Scientist: The site on this rubredoxin from a Methanomicrobia archaeon mixes greasy leucines and a phenylalanine with charged arginines and a lysine. How does an antibody Fv cover the hydrophobic side chains while accommodating the charges beside them?

The target: MNRYECLLCGEIYDPEMGDFEGAIEPGVPFEALPDDWCCPECGAPWQDFIELEDLATTTRRLLFDPALKSGVG

The starting Fv: VH: QVQLLQGGAGLLKPSETLSLTCAVYGGSVSDYKWSWIRQPPGKGLEWIGEIDLDETPYYNPSLESRISISVDTSKNQVFLRVRFVTAADTAVYFCSGLYFDDEEAELYNIWGQGTMVTVSS VL: DIVMTQSPLSLPVTPGEPASISCRSSQSLLTSEGFYILVWYLQKPGQAPHLLIYLNSIRASGVPGRFSGSGSGTDFTLKISRVEVEDVGVYYCMQQLQFPYTFGQGTKLEIK

Predicted starting complex, target first:
Amino acid sequence: MNRYECLLCGEIYDPEMGDFEGAIEPGVPFEALPDDWCCPECGAPWQDFIELEDLATTTRRLLFDPALKSGVG
Amino acid sequence: QVQLLQGGAGLLKPSETLSLTCAVYGGSVSDYKWSWIRQPPGKGLEWIGEIDLDETPYYNPSLESRISISVDTSKNQVFLRVRFVTAADTAVYFCSGLYFDDEEAELYNIWGQGTMVTVSS
Amino acid sequence: DIVMTQSPLSLPVTPGEPASISCRSSQSLLTSEGFYILVWYLQKPGQAPHLLIYLNSIRASGVPGRFSGSGSGTDFTLKISRVEVEDVGVYYCMQQLQFPYTFGQGTKLEIK
């Protein structure tokens, strides 16, 4: 099960931990969270979360790949 | 925990070559993308250039003909050279390292303490 | 080169009050992945800059939750929900969309 990060505040949803304040048991994948679930830290809706592997891939590409930085196609 | 210590000459005459070092402690120079940034006294920041994880340098075009950035893995150091300095090159020079931890999806950015470089008239 | 313009250049605040710093780019910083390659730094008095926010909205490790970044297109904002005395210094935005990377002029945050 993949971890997700709130893009607004950086809070991690870890399925192995669940969300005690939101009454989410350990073992619930992010995709199975209730539609009204929100970040326990900042209240952001689930739509403002990104899978950590997707964030990692995007960040490495956008900040470290010099081919993207030339300004000339 | 990784720390940076900057070194090099701080007082130069016009036309001399600026040579600065950034020594890496508690980590490997090879793990970071290195940037050099300068700040004239009382003014803002200017990106000078960077050297990527493949040791390929990229320079600000305003300095490109005069600058070189390199890494020495045996000394665990990053270097900056700026040839033919003028009074316009007077600034504090910073080295900055950028590391992305894939497992935690976290970006780490470390900075040296800065080296004041003064080019006399 | 992409020009980054900050406002205000000086921002006196009272501790406990919110603060808002604006940064405008001369062209869009949007990538095809839907992120804006905009970075925020704080330079505390007598120190090197340190990273606050990257990709416009993601807080760097160890940065307090009172800092948040937002914006789109060419207009970006750094907000501090409740200013603390330790937040004084000069705030810089920077684009990393293309070489050469460029900074805004800086915004000096001071306690009234």

Colleague: Every structure and binding effect here is computed, not measured. Numbering is sequential along each chain; binder residues carry VH or VL, and unprefixed residues belong to the target. Initially, VH CDR3 and VL CDR1 and CDR2 surround the target's helical T59, L62, L63 and F64, while VL CDR3 meets K69.

Scientist: With that as the current lead, would VL T31S be a step backward?

Colleague: No, the prediction is more like standing still. Serine rests against L62 as threonine does, so this CDR1 methyl group seems dispensable. The current lead stays.

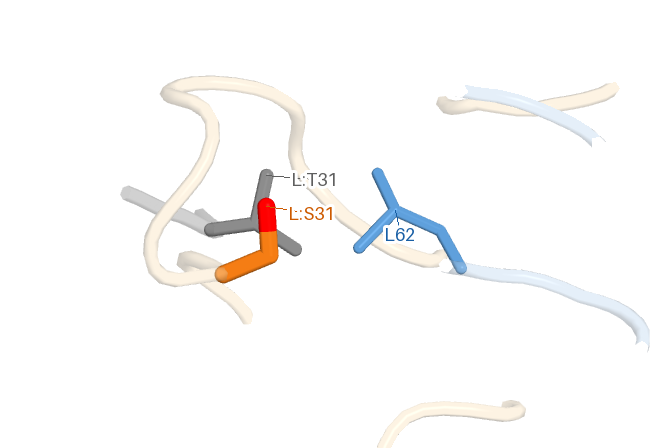
VL T31S beside target L62, with the old side chain gray, the new one orange and target residues blue. These views use one predicted model apiece and draw its polar contacts as dashes; the description keeps to bonds found in a majority of the models.

Scientist: Is predicted binding lower or higher after VL Q98E?

Colleague: Neither; essentially the same. The CDR3 glutamine lies against K69, whereas glutamate only grazes K69 and G71. No salt bridge appears, so a nearby opposite charge is no guarantee of a gain.

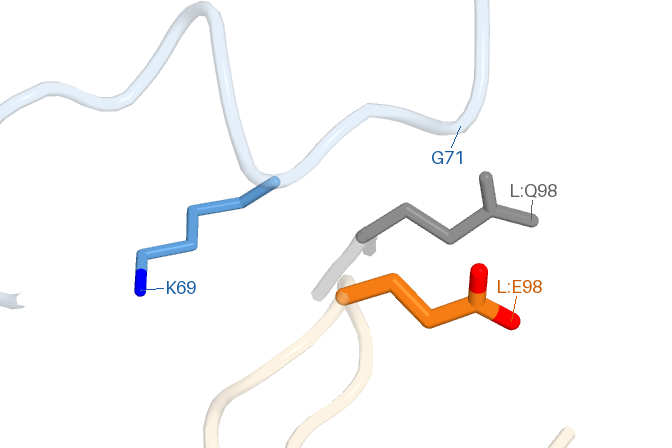
VL Q98E with target K69 and G71.

Scientist: Is VH F100Q with VL L55V, S57H and Y101A likely to strengthen binding?

Colleague: No, it is predicted to weaken it. In the current lead, VH F100 covers A56, T59 and F64, VL L55 meets T59, L62 and L63, and VL Y101 supports K69. Lost hydrophobic surface is a plausible cause, but the mutant has no reliable modelled arrangement, and no single substitution can be blamed.

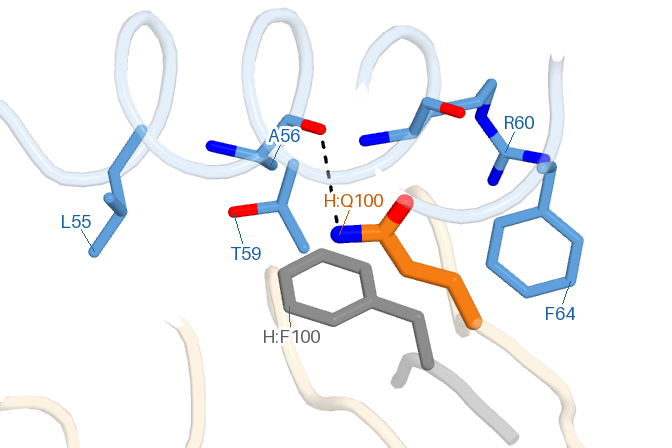
VH F100Q with target L55, A56, T59, R60 and F64.

Scientist: Can you tell me whether VL L55P with L97F damages the interface?

Colleague: Yes, predicted binding suffers. Proline replaces the leucine lying against T59, L62 and L63 and may distort CDR2, while phenylalanine adds bulk at a position that only skims L68 and K69. With the mutant's placement uncertain, either could matter.

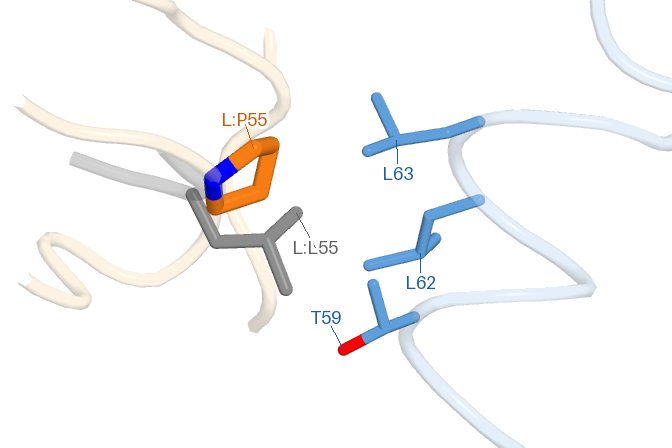
VL L55P with target T59, L62 and L63.

Scientist: Is the VH L107D mutant worse at binding than the current lead?

Colleague: Yes, it is predicted to be worse. This CDR3 leucine nestles against L63 and F64. The mutant's contacts are unresolved, but aspartate would probably pay to shed water beside those hydrophobic side chains, which offer it no compensating charge.

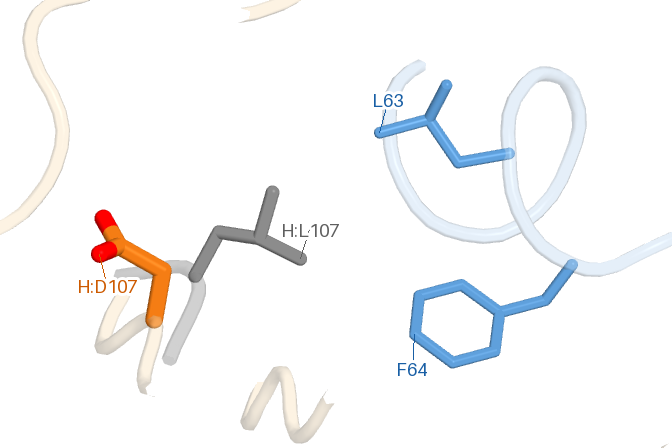
VH L107D, laid onto the earlier design's pose, with target L63 and F64.

Scientist: Should I expect VH F100Y with VL F35L, S57E and Y101Q to leave binding intact, or change it?

Colleague: Expect a change for the worse. The rings facing I50, T58 and L62 at VL 35 and K69 at VL 101 disappear, and VH 100 brings a hydroxyl to a largely nonpolar patch. Poorer packing is my inference, since no trustworthy complex emerges.

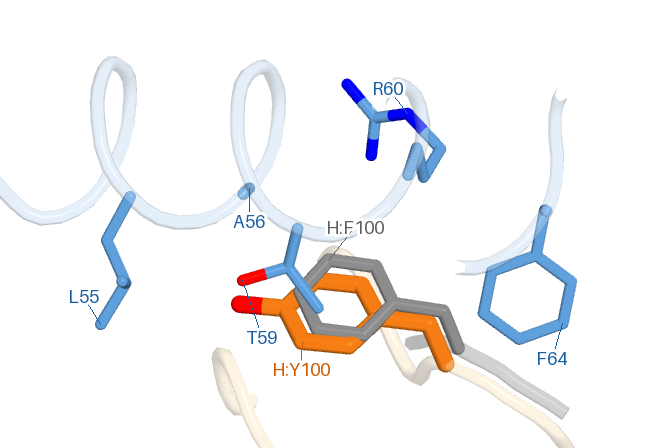
VH F100Y with target L55, A56, T59, R60 and F64.

Scientist: Would VH E104A with VL E33W be a step backward?

Colleague: Yes, computed binding worsens. VL E33 forms a salt bridge with R61 and leans on L62, whereas VH E104 hardly reaches R3. Trading that bridge for a bulky neutral ring seems the likelier cause, though neither substitution is isolated and the new geometry is uncertain.

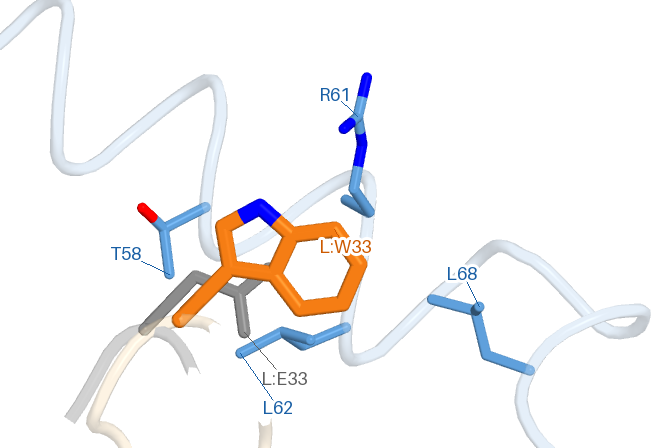
VL E33W with target T58, R61, L62 and L68.

Scientist: Is binding lower or higher after VL F35S alone?

Colleague: Lower, by prediction. The CDR1 phenylalanine spans I50 on a strand and T58 and L62 on the helix. The mutant cannot be placed reliably, but serine is presumably too small and polar to fill that space.

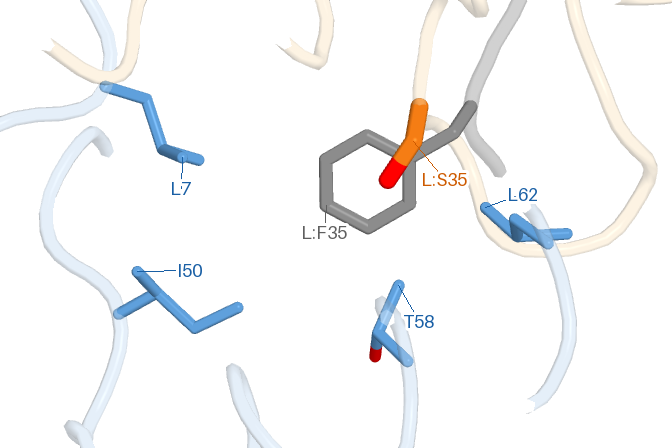
VL F35S with target L7, I50, T58 and L62.

Scientist: Are VH D52S and Y99F with VL F35N and L97T likely to strengthen binding?

Colleague: No, they are expected to weaken it, and the new contacts are unclear. Of the replaced residues, only VL F35 makes substantial contact. Leucine, serine and asparagine there all appear in poorer mutants, suggesting that the ring matters, although only serine is tested alone.

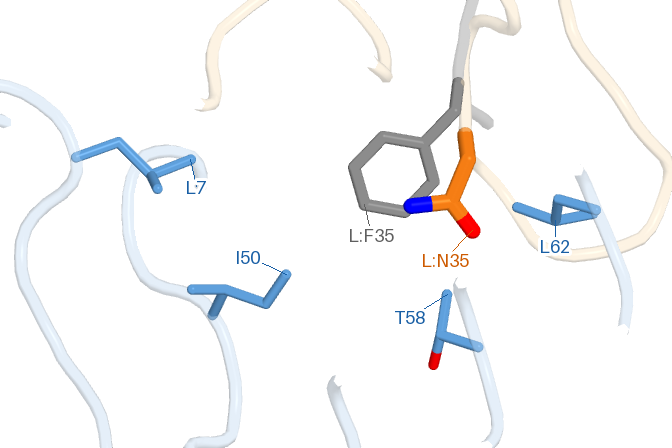
VL F35N with target L7, I50, T58 and L62.

Scientist: Does VH D102N with E104D damage the interface?

Colleague: No, predicted binding holds. The VH 102 salt bridge to R60 becomes a hydrogen bond, and VH 104 still only brushes R3. A neutral polar partner apparently suffices for R60. The starting design remains the current lead.

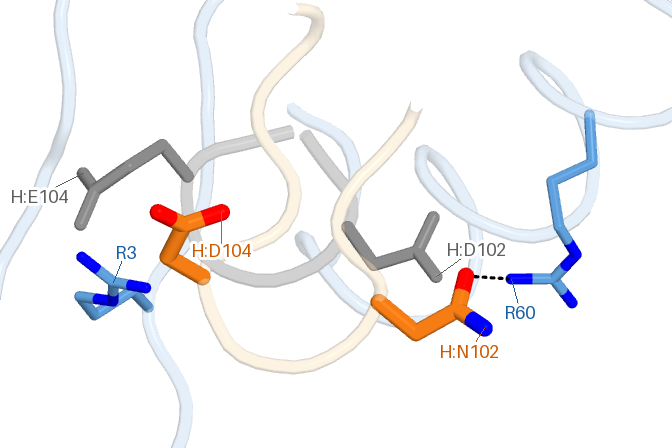
VH D102N and E104D with target R3 and R60.

Scientist: Is the mutant combining VH E55G, F100L and E104T with VL S57R worse than the current lead?

Colleague: No, its modelled binding is better. VL S57 scarcely reaches L7 and L8, but arginine lies against L7 and forms a salt bridge with D48. VH L100 keeps T59 and F64, trades A56 for R60, and hydrogen-bonds to R60 through its backbone. VH T104 remains peripheral, VH 55 has no steady contact before or after, and VH E103 loses its bond to R3. The new interactions may explain the gain, but the credit is shared. All four substitutions enter the current lead.

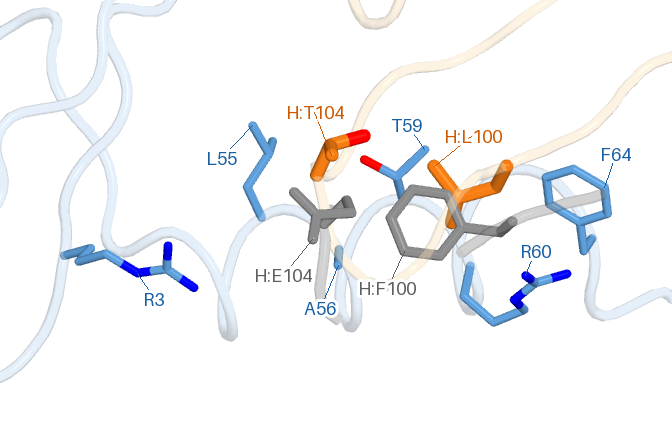
VH F100L and E104T with target R3, L55, A56, T59, R60 and F64.

Scientist: Should I expect VL E33D with R57K to leave binding intact, or change it?

Colleague: Expect it to stay intact. Aspartate retains the bridge to R61, and lysine retains the one to D48 while shifting from L7 to L8. Both positions seem to tolerate a different shape with the same charge. Neither substitution is kept.

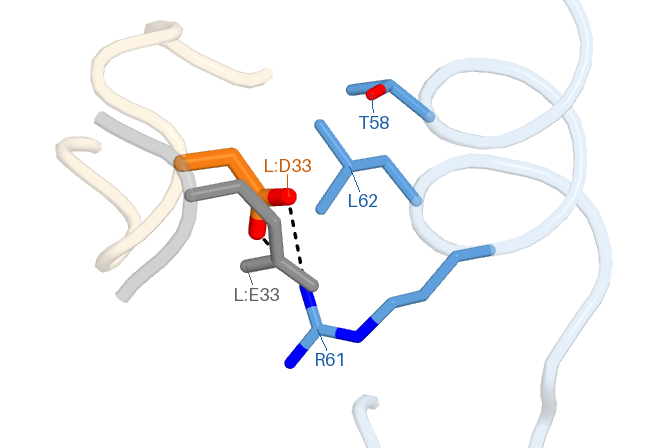
VL E33D with target T58, R61 and L62.

Scientist: Would VH L100A and A105N with VL E33V and R57N be a step backward?

Colleague: Yes, predicted binding worsens sharply. The charged partners of R61 and D48 vanish, VH 100 loses most of its bulk against T59, R60 and F64, and VH 105 turns polar beside target L55 and A56. These costs may add up, though there is no dependable structure to confirm it.

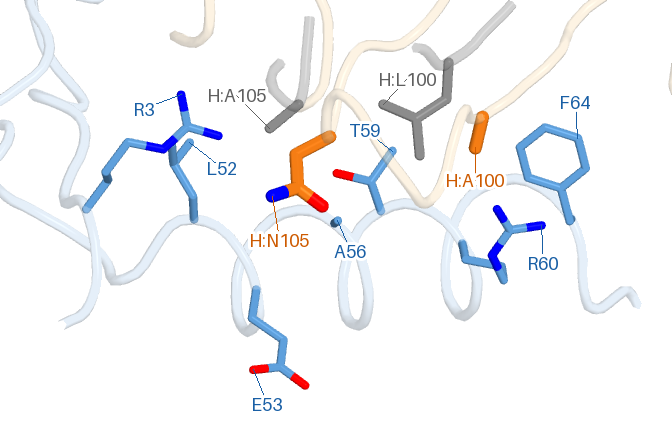
VH L100A and A105N with target R3, L52, E53, A56, T59, R60 and F64.

Scientist: Is binding lower or higher after VH L100F and A105D with VL I37A and R59S?

Colleague: Much lower in the prediction, with no settled geometry. VH F100 merely restores the starting residue, so I suspect the others. Aspartate puts charge beside target L55 and A56, alanine shortens the side chain covering L62, and serine may not reach the L8 backbone that VL R59 hydrogen-bonds to.

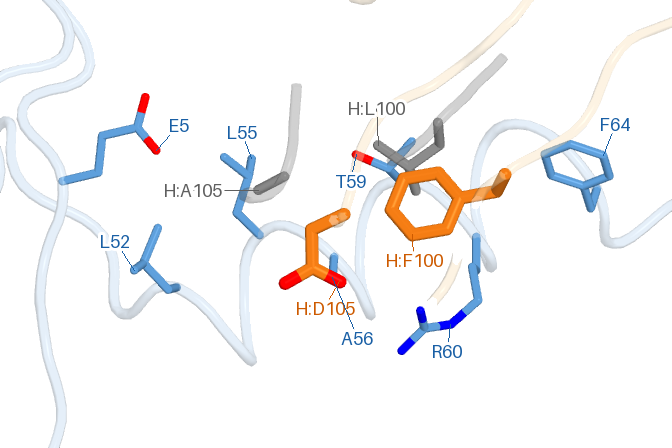
VH L100F and A105D with target E5, L52, L55, A56, T59, R60 and F64.

Scientist: Are VH Y58L and L100M with VL L55F and I58L likely to strengthen binding?

Colleague: No, they are predicted to be neutral. VH 58 still meets P66, VH M100 adds A56, VL F55 adds T59, and VL L58 adds target L55, while some contacts elsewhere with L63, P66 and K69 drop away. These hydrophobic exchanges seem to balance, and the current lead stays.

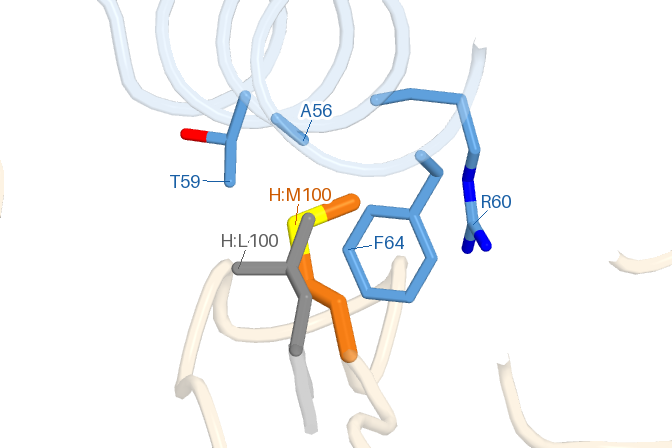
VH L100M with target A56, T59, R60 and F64.

Scientist: Can you tell me whether VH T104N damages the interface?

Colleague: It does not; it is predicted to benefit binding. Threonine only grazes E5 and L52, whereas asparagine hydrogen-bonds to R3. The VH E103 backbone also regains R3 and VH A105 regains L52, though VH L107 loses L63. The amide may anchor this part of CDR3 in a way that glutamate and aspartate, in the earlier background, do not. It joins the current lead.

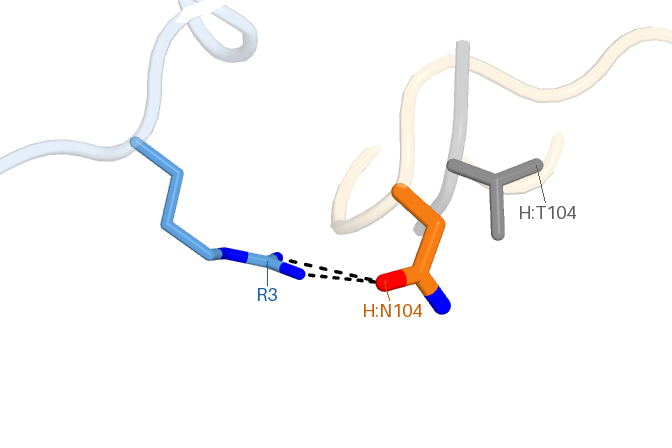
VH T104N with target R3.

Scientist: Is the mutant with VL T31S and N56G worse than the current lead?

Colleague: No, its computed binding is better, and both are kept. VL 31 still meets L62, and VL 56 has no lasting contact either way, so their own contacts don't explain it. Elsewhere, VL L55 gains T59 and VL Q96 gains L63, while VL F99 loses P66. Since VL T31S alone is neutral in the starting design, glycine may help CDR2 settle, but it is never tested separately.

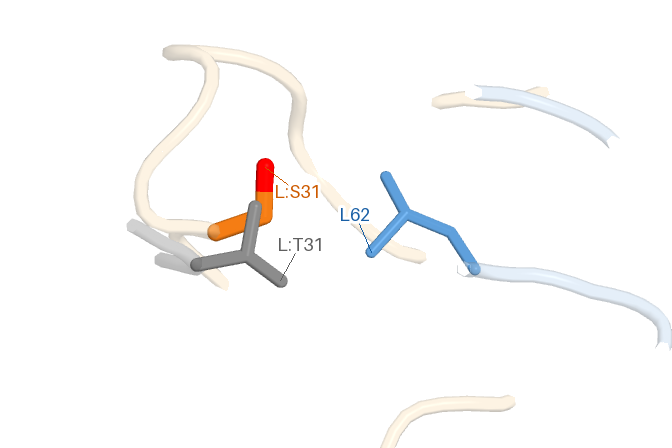
VL T31S with target L62.

Scientist: Which design is best overall?

Colleague: That one, carrying VH E55G, F100L and E104N with VL T31S, N56G and S57R. It is predicted to bind far better than the start, with moderate confidence in the modelled interface.

Its sequence: VH: QVQLLQGGAGLLKPSETLSLTCAVYGGSVSDYKWSWIRQPPGKGLEWIGEIDLDGTPYYNPSLESRISISVDTSKNQVFLRVRFVTAADTAVYFCSGLYLDDENAELYNIWGQGTMVTVSS VL: DIVMTQSPLSLPVTPGEPASISCRSSQSLLSSEGFYILVWYLQKPGQAPHLLIYLGRIRASGVPGRFSGSGSGTDFTLKISRVEVEDVGVYYCMQQLQFPYTFGQGTKLEIK

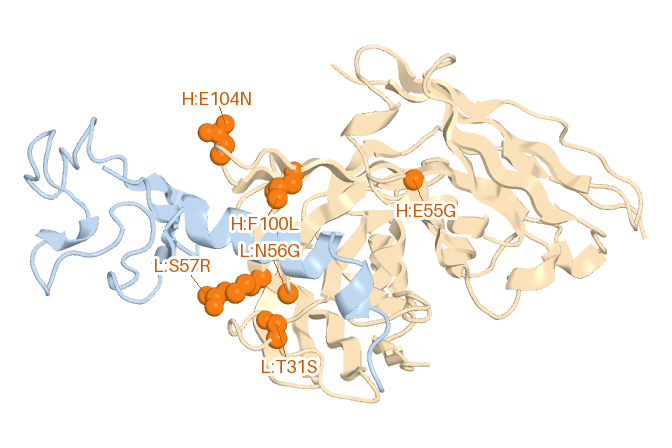
The final complex, with the target pale blue, the binder pale orange and side chains that differ from the start as orange spheres.

Scientist: So what does this target want from a binder?

Colleague: The predictions favor hydrophobic cover for its helical face: an aromatic ring at VL 35, leucine at VH 107, and substantial nonpolar side chains at VH 100 and VL 55. Grouped substitutions also suggest keeping VL I37, VL Y101 and the small VH A105.

Around that core, they favor polar partners: an acid at VL 33 for R61, aspartate or asparagine at VH 102 for R60, and asparagine at VH 104 for R3. Glycine at VL 56 and arginine at VL 57 accompany gains, although the D48 bridge is absent from the final model. They disfavor charge against the hydrophobic patch and, less certainly, proline at VL 55 or losing the acid at VL 33, and they argue against replacing core side chains with small or polar ones.